# Nanobody variants against a helical surface of the ribonuclease VapC

The nanobody covers a surface of the bacterial ribonuclease VapC formed by several helices and their adjoining loops. The helices present largely nonpolar side chains, while the loops offer backbone and side-chain groups for hydrogen bonding. All structures and binding outcomes here are computational predictions, with no measurement behind them.

Target sequence: MIVLDTNVLSEIMRANPDENVLTWLDSQYVHDLHITSITVSELLYGVARLAHGKRKTALRGAIESMLDGELAGKVLAFDETAARCYAILVAQREAQGRPISSAVAQIAAICHSRDAVLATRNGKDFEATGVAVIDPWTAA

Starting nanobody: QLQLVESGGGLVQAGGSMRLSCAASGTDFIFYMGWHRQAPGKQRELVAKINSGGTYYDDSVKGRFTISRDNTKNTVYLQMNSLKVEDTAVYYCAAIVGILTMERYWGQGTQVTVSS

The two are predicted to dock like this:
Amino acid sequence: MIVLDTNVLSEIMRANPDENVLTWLDSQYVHDLHITSITVSELLYGVARLAHGKRKTALRGAIESMLDGELAGKVLAFDETAARCYAILVAQREAQGRPISSAVAQIAAICHSRDAVLATRNGKDFEATGVAVIDPWTAA
Amino acid sequence: QLQLVESGGGLVQAGGSMRLSCAASGTDFIFYMGWHRQAPGKQRELVAKINSGGTYYDDSVKGRFTISRDNTKNTVYLQMNSLKVEDTAVYYCAAIVGILTMERYWGQGTQVTVSS
């Protein structure tokens, strides 16, 4: 189980994505790829704040097609199991003097509760969370 | 099966203009559409591509070529201005259906010949 962070998904959706990211993605089974409900909210919020026009319509269509097709049944929720992991994660990071943002902690907690590997460019944000991290920009 | 049909190629004088069109048949959501070209004895190379994230151009065509897309018709266009003899090639339409799967489809190609 691999969870794509928002920054990985945003790169894939660019007009000219990084070659290392594309090579890494091509080596994966699409069935193993997941995202969190946090990423869904971030992607859809990014679209909702755009001015009306062709760009907003096209981005909404791409995100919705992906959610309804390739990622159908692959969106991981922040459920009670994740919430229990969250409480421990945040407390541990605060005790280390390394506070963690709510969004990052929720993603980490979801990944931890599901034994998922997180694909992200921001591996530093997930240090000391116990989450295994892959950086697609350097993994090839 | 997605099918791509190019049109608009032909013979044009250097400095002239030409517009290529590519219509996609099928019901699938098409994430990318783009144009590649292959000159005799050369490898196929990217010319331009377009998706929901924007446009990209090869440096050799920036400022001269414009890619555009009509999502309601699943049609992509390539407006080619200030044409040079080195733009002579077979131009291929490409489409990518899946965002994650990156499944690529090709058209049959349309010849563009730029005479001096």

Residues are numbered sequentially along each chain, not by an antibody scheme. Each mutant is made from the running best, initially the starting nanobody, and compared with it.

## 1. N51W

Asn51 in CDR2 hydrogen-bonds to the backbone of target Met13 and Arg14. With tryptophan here, predicted affinity falls sharply. The mutant has no reliable modelled pose, but the large indole probably cannot fit where a small amide meets the target backbone.

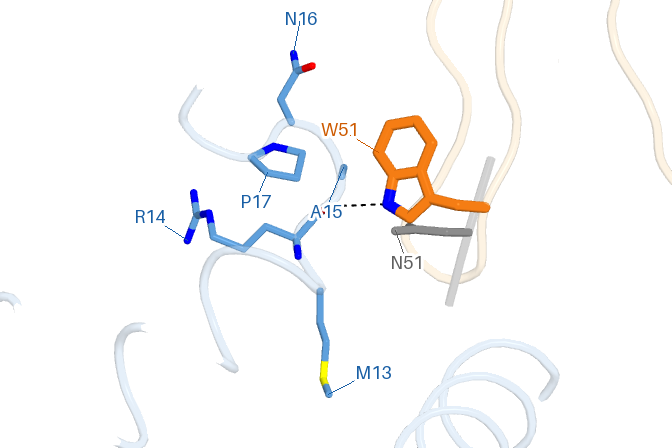
N51W beside target Met13, Arg14 and Ala15, with the old side chain gray, the new one orange and target residues blue. In every panel, a dashed line is a polar contact in that particular model; the text follows the consensus of the predictions, so the two can differ.

## 2. F29Y

Phe29 in CDR1 rests on target Gly61, Ala62 and Ser65, along one helix. The tyrosine mutant scores below the running best. Its placement is uncertain, so contacts cannot explain the cost of the added hydroxyl.

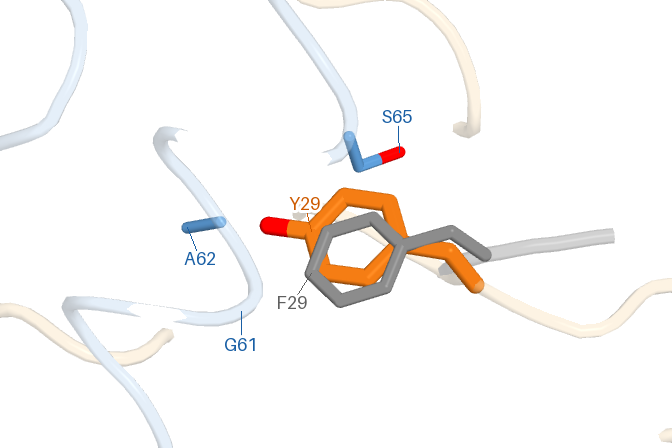
F29Y with target Gly61, Ala62 and Ser65.

## 3. L100Y

Leu100 in CDR3 lies against target Glu70 and Leu71, and its backbone hydrogen-bonds to Glu70. Tyrosine is expected to hurt binding severely. No dependable pose emerges, and the site may be too tight for a ring with a polar tip.

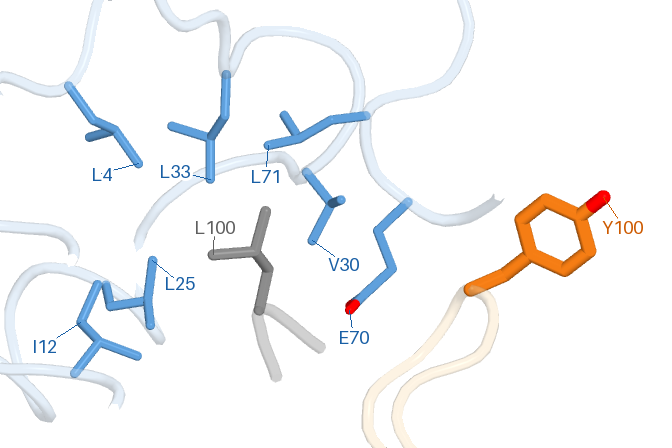
L100Y among target Leu25, Leu33, Glu70 and Leu71.

## 4. G53E, G54L and T101V

In CDR2, Gly53 grazes target Met13 and Ala15, and Gly54 grazes Ala15. Thr101 in CDR3 contacts target Val30 and hydrogen-bonds to Glu70 through both backbone and side chain. This mutant underperforms badly in silico and cannot be placed with confidence. Crowding at the former glycines is plausible, although no mutation is tested separately.

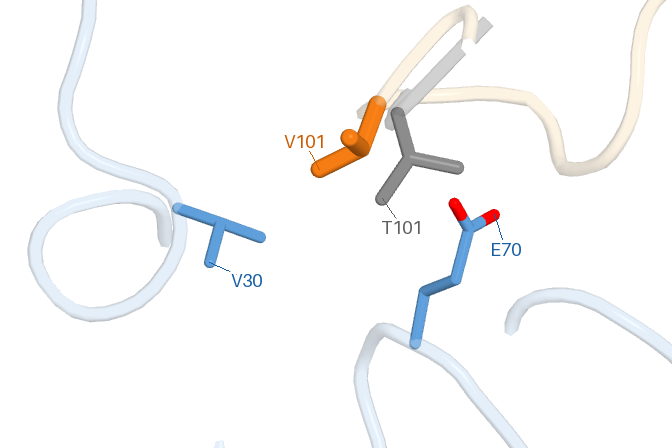
T101V with target Val30 and Glu70.

## 5. G54A, I99R and L100Y

The binder's Gly54 skims target Ala15, Ile99 meets target Ala62 and Met66, and Leu100 meets target Glu70 and Leu71. The combination scores far below the running best, with no trustworthy pose. L100Y is damaging alone and could account for this, though a charge in Ile99's nonpolar site may contribute.

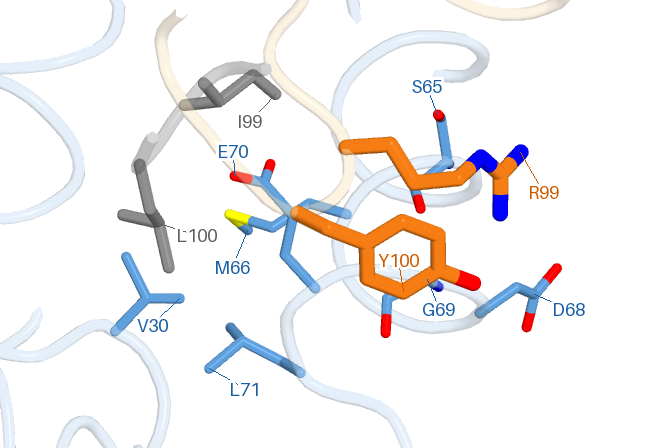
L100Y and I99R near target Met66, Glu70 and Leu71.

## 6. K49T

Lys49 in CDR2 lies along target Asn16, hydrogen-bonding to it and to the Ala15 backbone. Predicted affinity falls with threonine. The new contacts are uncertain, but the shorter side chain probably cannot reach this loop.

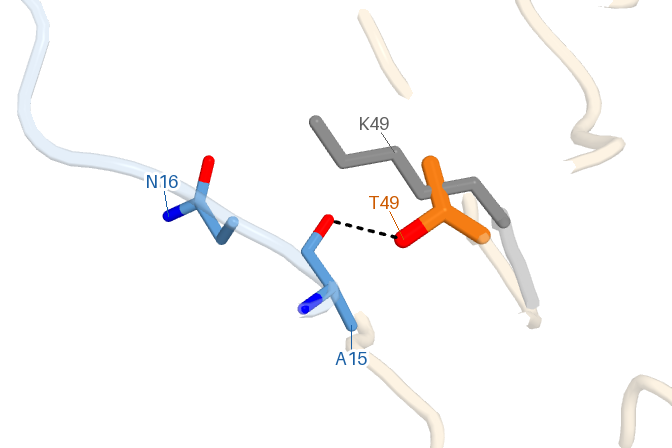
K49T with target Ala15 and Asn16.

## 7. S52V, G54F and L100I

Ser52 in CDR2 sits against target Ala58 and Leu59, Gly54 lies near target Ala15, and Leu100 contacts target Glu70 and Leu71. Together the mutations are expected to hurt binding greatly. Without a reliable pose the cause stays open: bulk at position 54 and branching close to the backbone at 52 or 100 are all candidates.

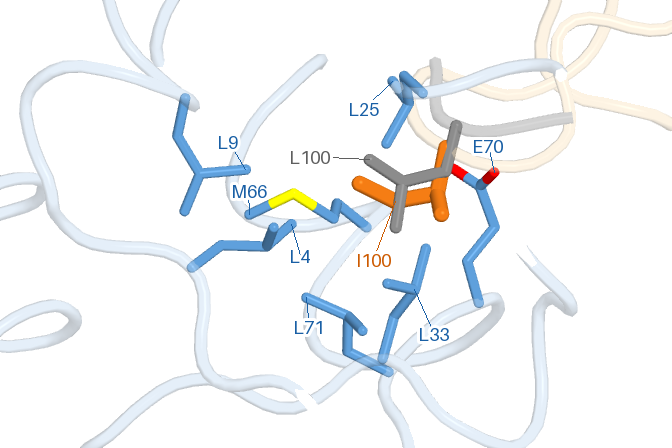
L100I among target Leu33, Met66, Glu70 and Leu71.

## 8. M102R

Met102 in CDR3 makes only glancing contact with target Leu22. The arginine mutant scores far above the starting nanobody and becomes the running best.

Arg102 lies against target Leu22, Leu25 and Asp26 and forms a salt bridge with Asp26. Arginine seems to suit this helix because its aliphatic stem covers the leucines while its charged tip reaches the carboxylate. Elsewhere, Ile99 gains contact with target Met13, Phe29 loses target Gly61, and Lys49 loses its bond to the target Ala15 backbone.

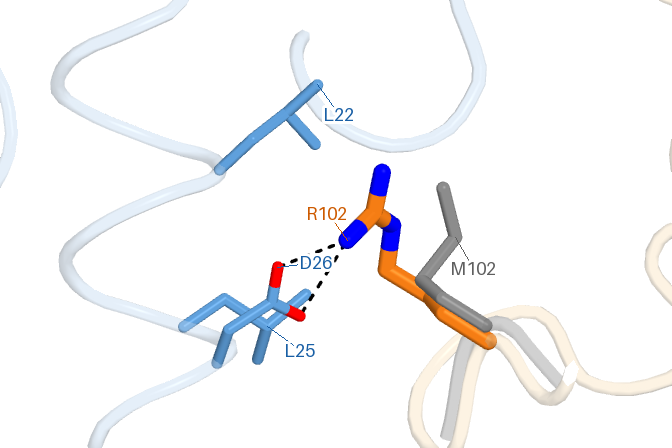
M102R with target Leu22, Leu25 and Asp26.

## 9. T55A

Thr55 in CDR2 only brushes target Ala15. Predicted affinity rises with alanine, and T55A is carried forward alongside M102R. Ala55 touches the target just as lightly, so the contacts do not explain the gain.

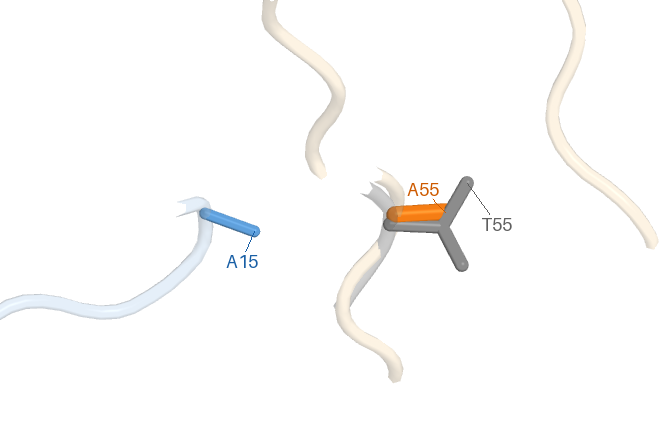
T55A beside target Ala15.

## 10. I99N

The binder's Ile99 now contacts target Met13, Ala62 and Met66, with a backbone hydrogen bond to Glu70. Asparagine underperforms by a wide margin in silico. It keeps Met66 and the backbone bond but loses Met13 and Ala62. In addition, Tyr32 gains contact with target Pro17, and Thr101 loses its packing against target Glu70. The likely cost is a polar amide in a site that favors hydrocarbon.

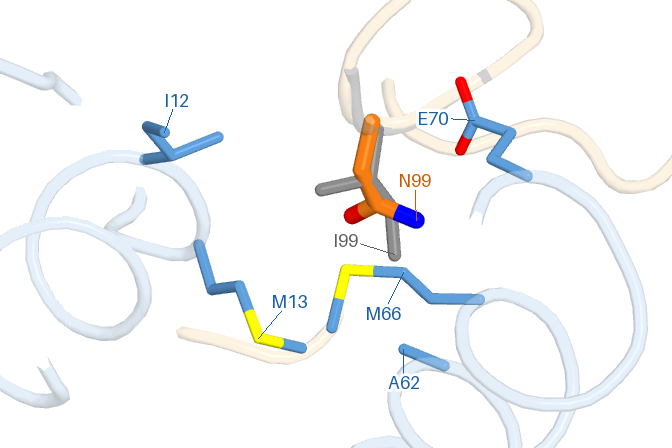
I99N among target Met13, Ala62, Met66 and Glu70.

## 11. D28G, Y32E and S52P

In CDR1, Asp28 has no persistent target contact, and Tyr32 by now only grazes target Ala15. Ser52 rests on target Ala58 and Leu59. The mutant outperforms the running best in silico, and all three mutations are carried forward.

Gly28, Glu32 and Pro52 have the same contacts as their predecessors. Leu100 gains target Met66, while Asn51 loses its bond to the target Met13 backbone. Proline may stiffen CDR2 against a nonpolar patch, but the gain cannot be assigned to one mutation.

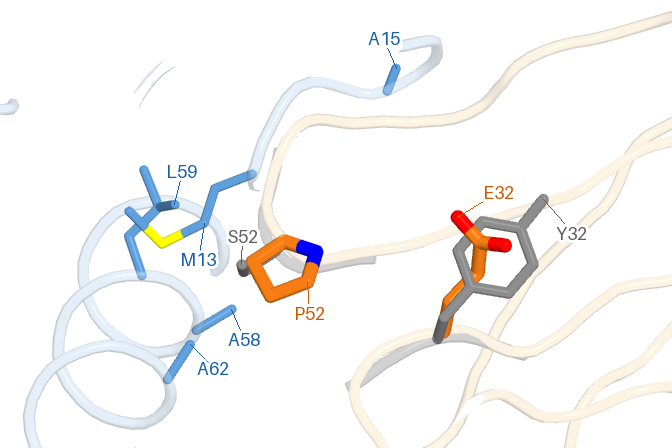
S52P and Y32E with target Ala15, Ala58 and Leu59.

## 12. E32F, N51H and G54R

The binder's Glu32 and Gly54 lightly touch target Ala15, and Asn51 hydrogen-bonds to the target Arg14 backbone. Predicted affinity drops steeply on replacing all three.

Phe32 and His51 both settle against Ala15, the Arg14 bond disappears, and Arg54 comes close to target Arg55. Lys49 shifts its packing from target Asn16 to Ala15, bonding to that backbone, and Leu100 loses target Leu33 and Met66. Charge repulsion and the lost contacts are plausible, inseparable causes.

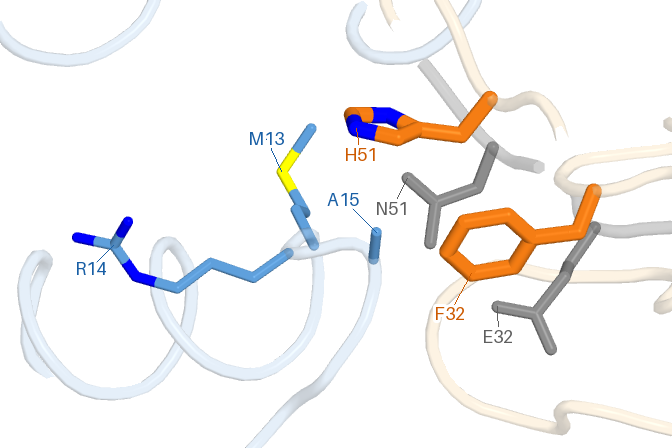
N51H and E32F with target Met13, Arg14 and Ala15.

## 13. F29M

The binder's Phe29 covers target Ala62 and Ser65. Methionine leaves predicted affinity about unchanged and is not retained. It contacts the same two residues, suggesting that an aromatic ring is not essential here.

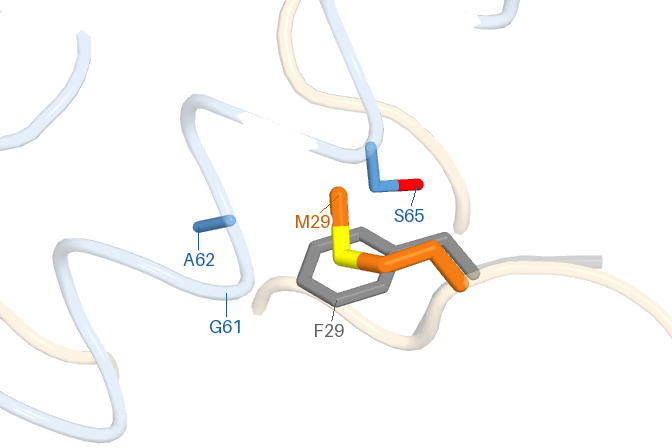
F29M with target Gly61, Ala62 and Ser65.

## 14. G28D, F29Y and I99V

The binder's Gly28 has no lasting target contact, Phe29 covers target Ala62 and Ser65, and Ile99 meets target Met13, Ala62 and Met66. The mutant scores about level with the running best, which stays in place.

Asp28 finds no partner, Tyr29 adds target Gly61, and Phe31 gains target Ala62. Val99 loses Met13 but keeps its other contacts, including the backbone bond to target Glu70. Since F29Y alone scores lower in the starting nanobody, its effect may depend on background or be offset here.

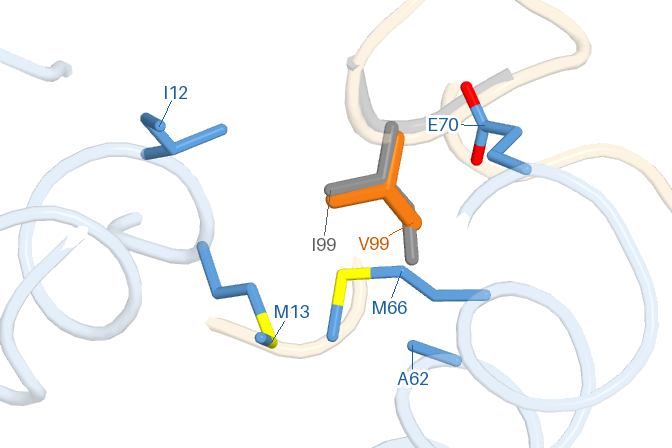
I99V among target Met13, Ala62, Met66 and Glu70.

## 15. N51H, P52N and Y56F

Within CDR2, Asn51 bonds to the target Arg14 backbone, Pro52 rests on target Ala58 and Leu59, and Tyr56 lies against target Asn16. These mutations are expected to hurt binding substantially.

His51 keeps the bond and adds packing against Met13 and Arg14, while Asn52 and Phe56 retain the old partners. Only the packing of Lys49 against Asn16 is lost, so the contacts explain little. Strain at positions 51 and 52 is one possibility.

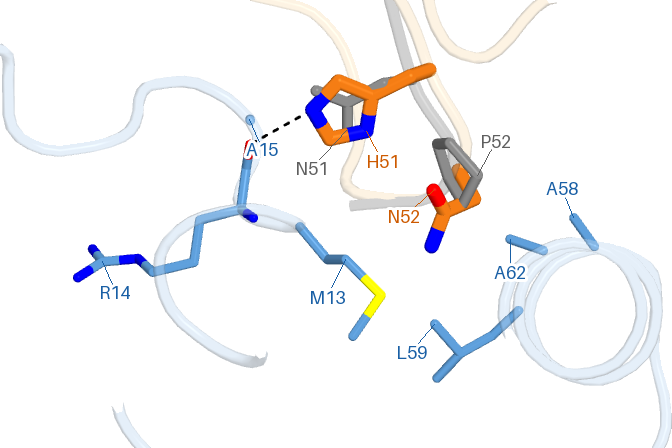
P52N and N51H with target Met13, Arg14, Ala58 and Leu59.

## 16. T101L

The binder's Thr101 touches target Val30 and Glu70, bonding to Glu70 through backbone and hydroxyl. Leucine performs about equally in silico and is not carried forward. It keeps Val30 and the backbone bond but gives up the other Glu70 contacts, so the hydroxyl appears dispensable.

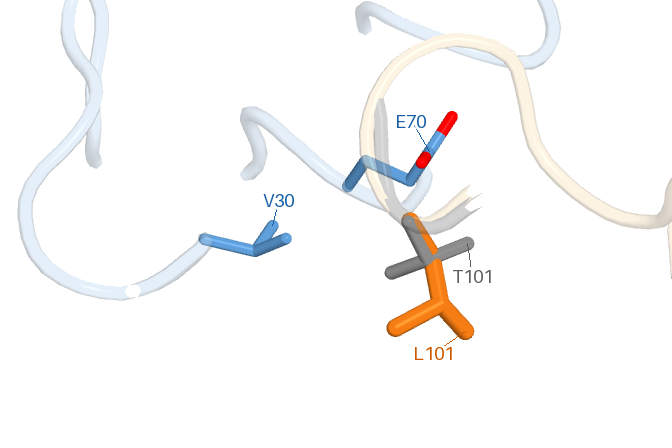
T101L with target Val30 and Glu70.

## 17. Y56F

The binder's Tyr56 lies against target Asn16. Phenylalanine makes no appreciable difference to predicted affinity, and the running best stands. The Asn16 contact persists, which suggests that the ring alone supplies it.

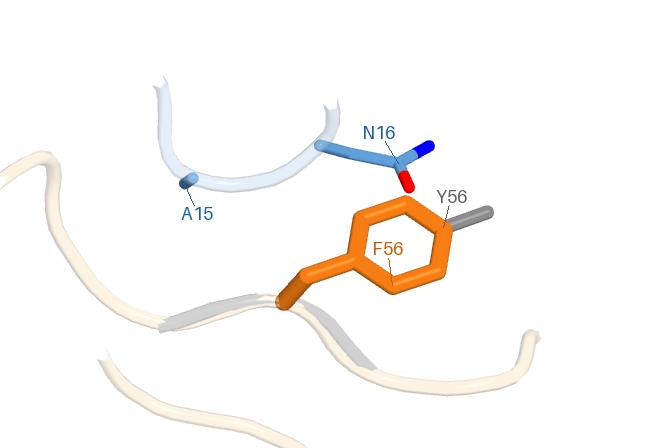
Y56F with target Ala15 and Asn16.

## The best design and what the predictions favor

Mutant 11 is the best design overall. It carries D28G, Y32E, S52P, T55A and M102R, and its predicted affinity is far above that of the starting nanobody.

Final nanobody: QLQLVESGGGLVQAGGSMRLSCAASGTGFIFEMGWHRQAPGKQRELVAKINPGGAYYDDSVKGRFTISRDNTKNTVYLQMNSLKVEDTAVYYCAAIVGILTRERYWGQGTQVTVSS

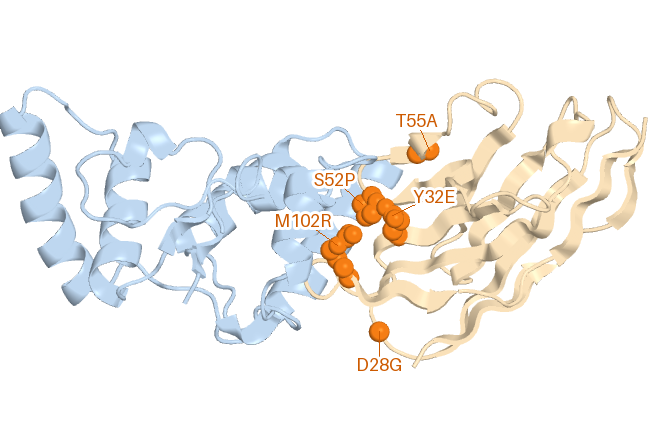
The final complex, with VapC pale blue, the nanobody pale orange and side chains that differ from the start as orange spheres.

The predictions favor a CDR3 that covers the target's nonpolar residues while the backbone of positions 99 to 101 hydrogen-bonds to target Glu70. Position 99 suits an aliphatic side chain against target Met13, Ala62 and Met66: isoleucine, or valine in the one combination tried. Leucine suits position 100, against target Leu33, Met66 and Leu71, and position 101 accepts threonine or leucine beside target Val30. The clearest gain comes from arginine at 102, which spans target Leu22 and Leu25 and pairs with Asp26.

In CDR2, the predictions favor Lys49 and an aromatic ring at 56 against target Asn16, with Asn51 bonded to the target Arg14 backbone. The residues from 52 to 55 are compact in the best design: Pro52 on target Ala58 and Leu59, Gly53 bonded backbone to backbone with target Met13, then Gly54 and Ala55. In CDR1, Phe31 covers target Met13, and either phenylalanine or methionine serves at 29.

The predictions argue against tryptophan at 51, threonine at 49, asparagine at 99 and tyrosine at 100. Every mutant that carries His51 or replaces Gly53 or Gly54 also scores far lower, although those mutations occur only in combinations.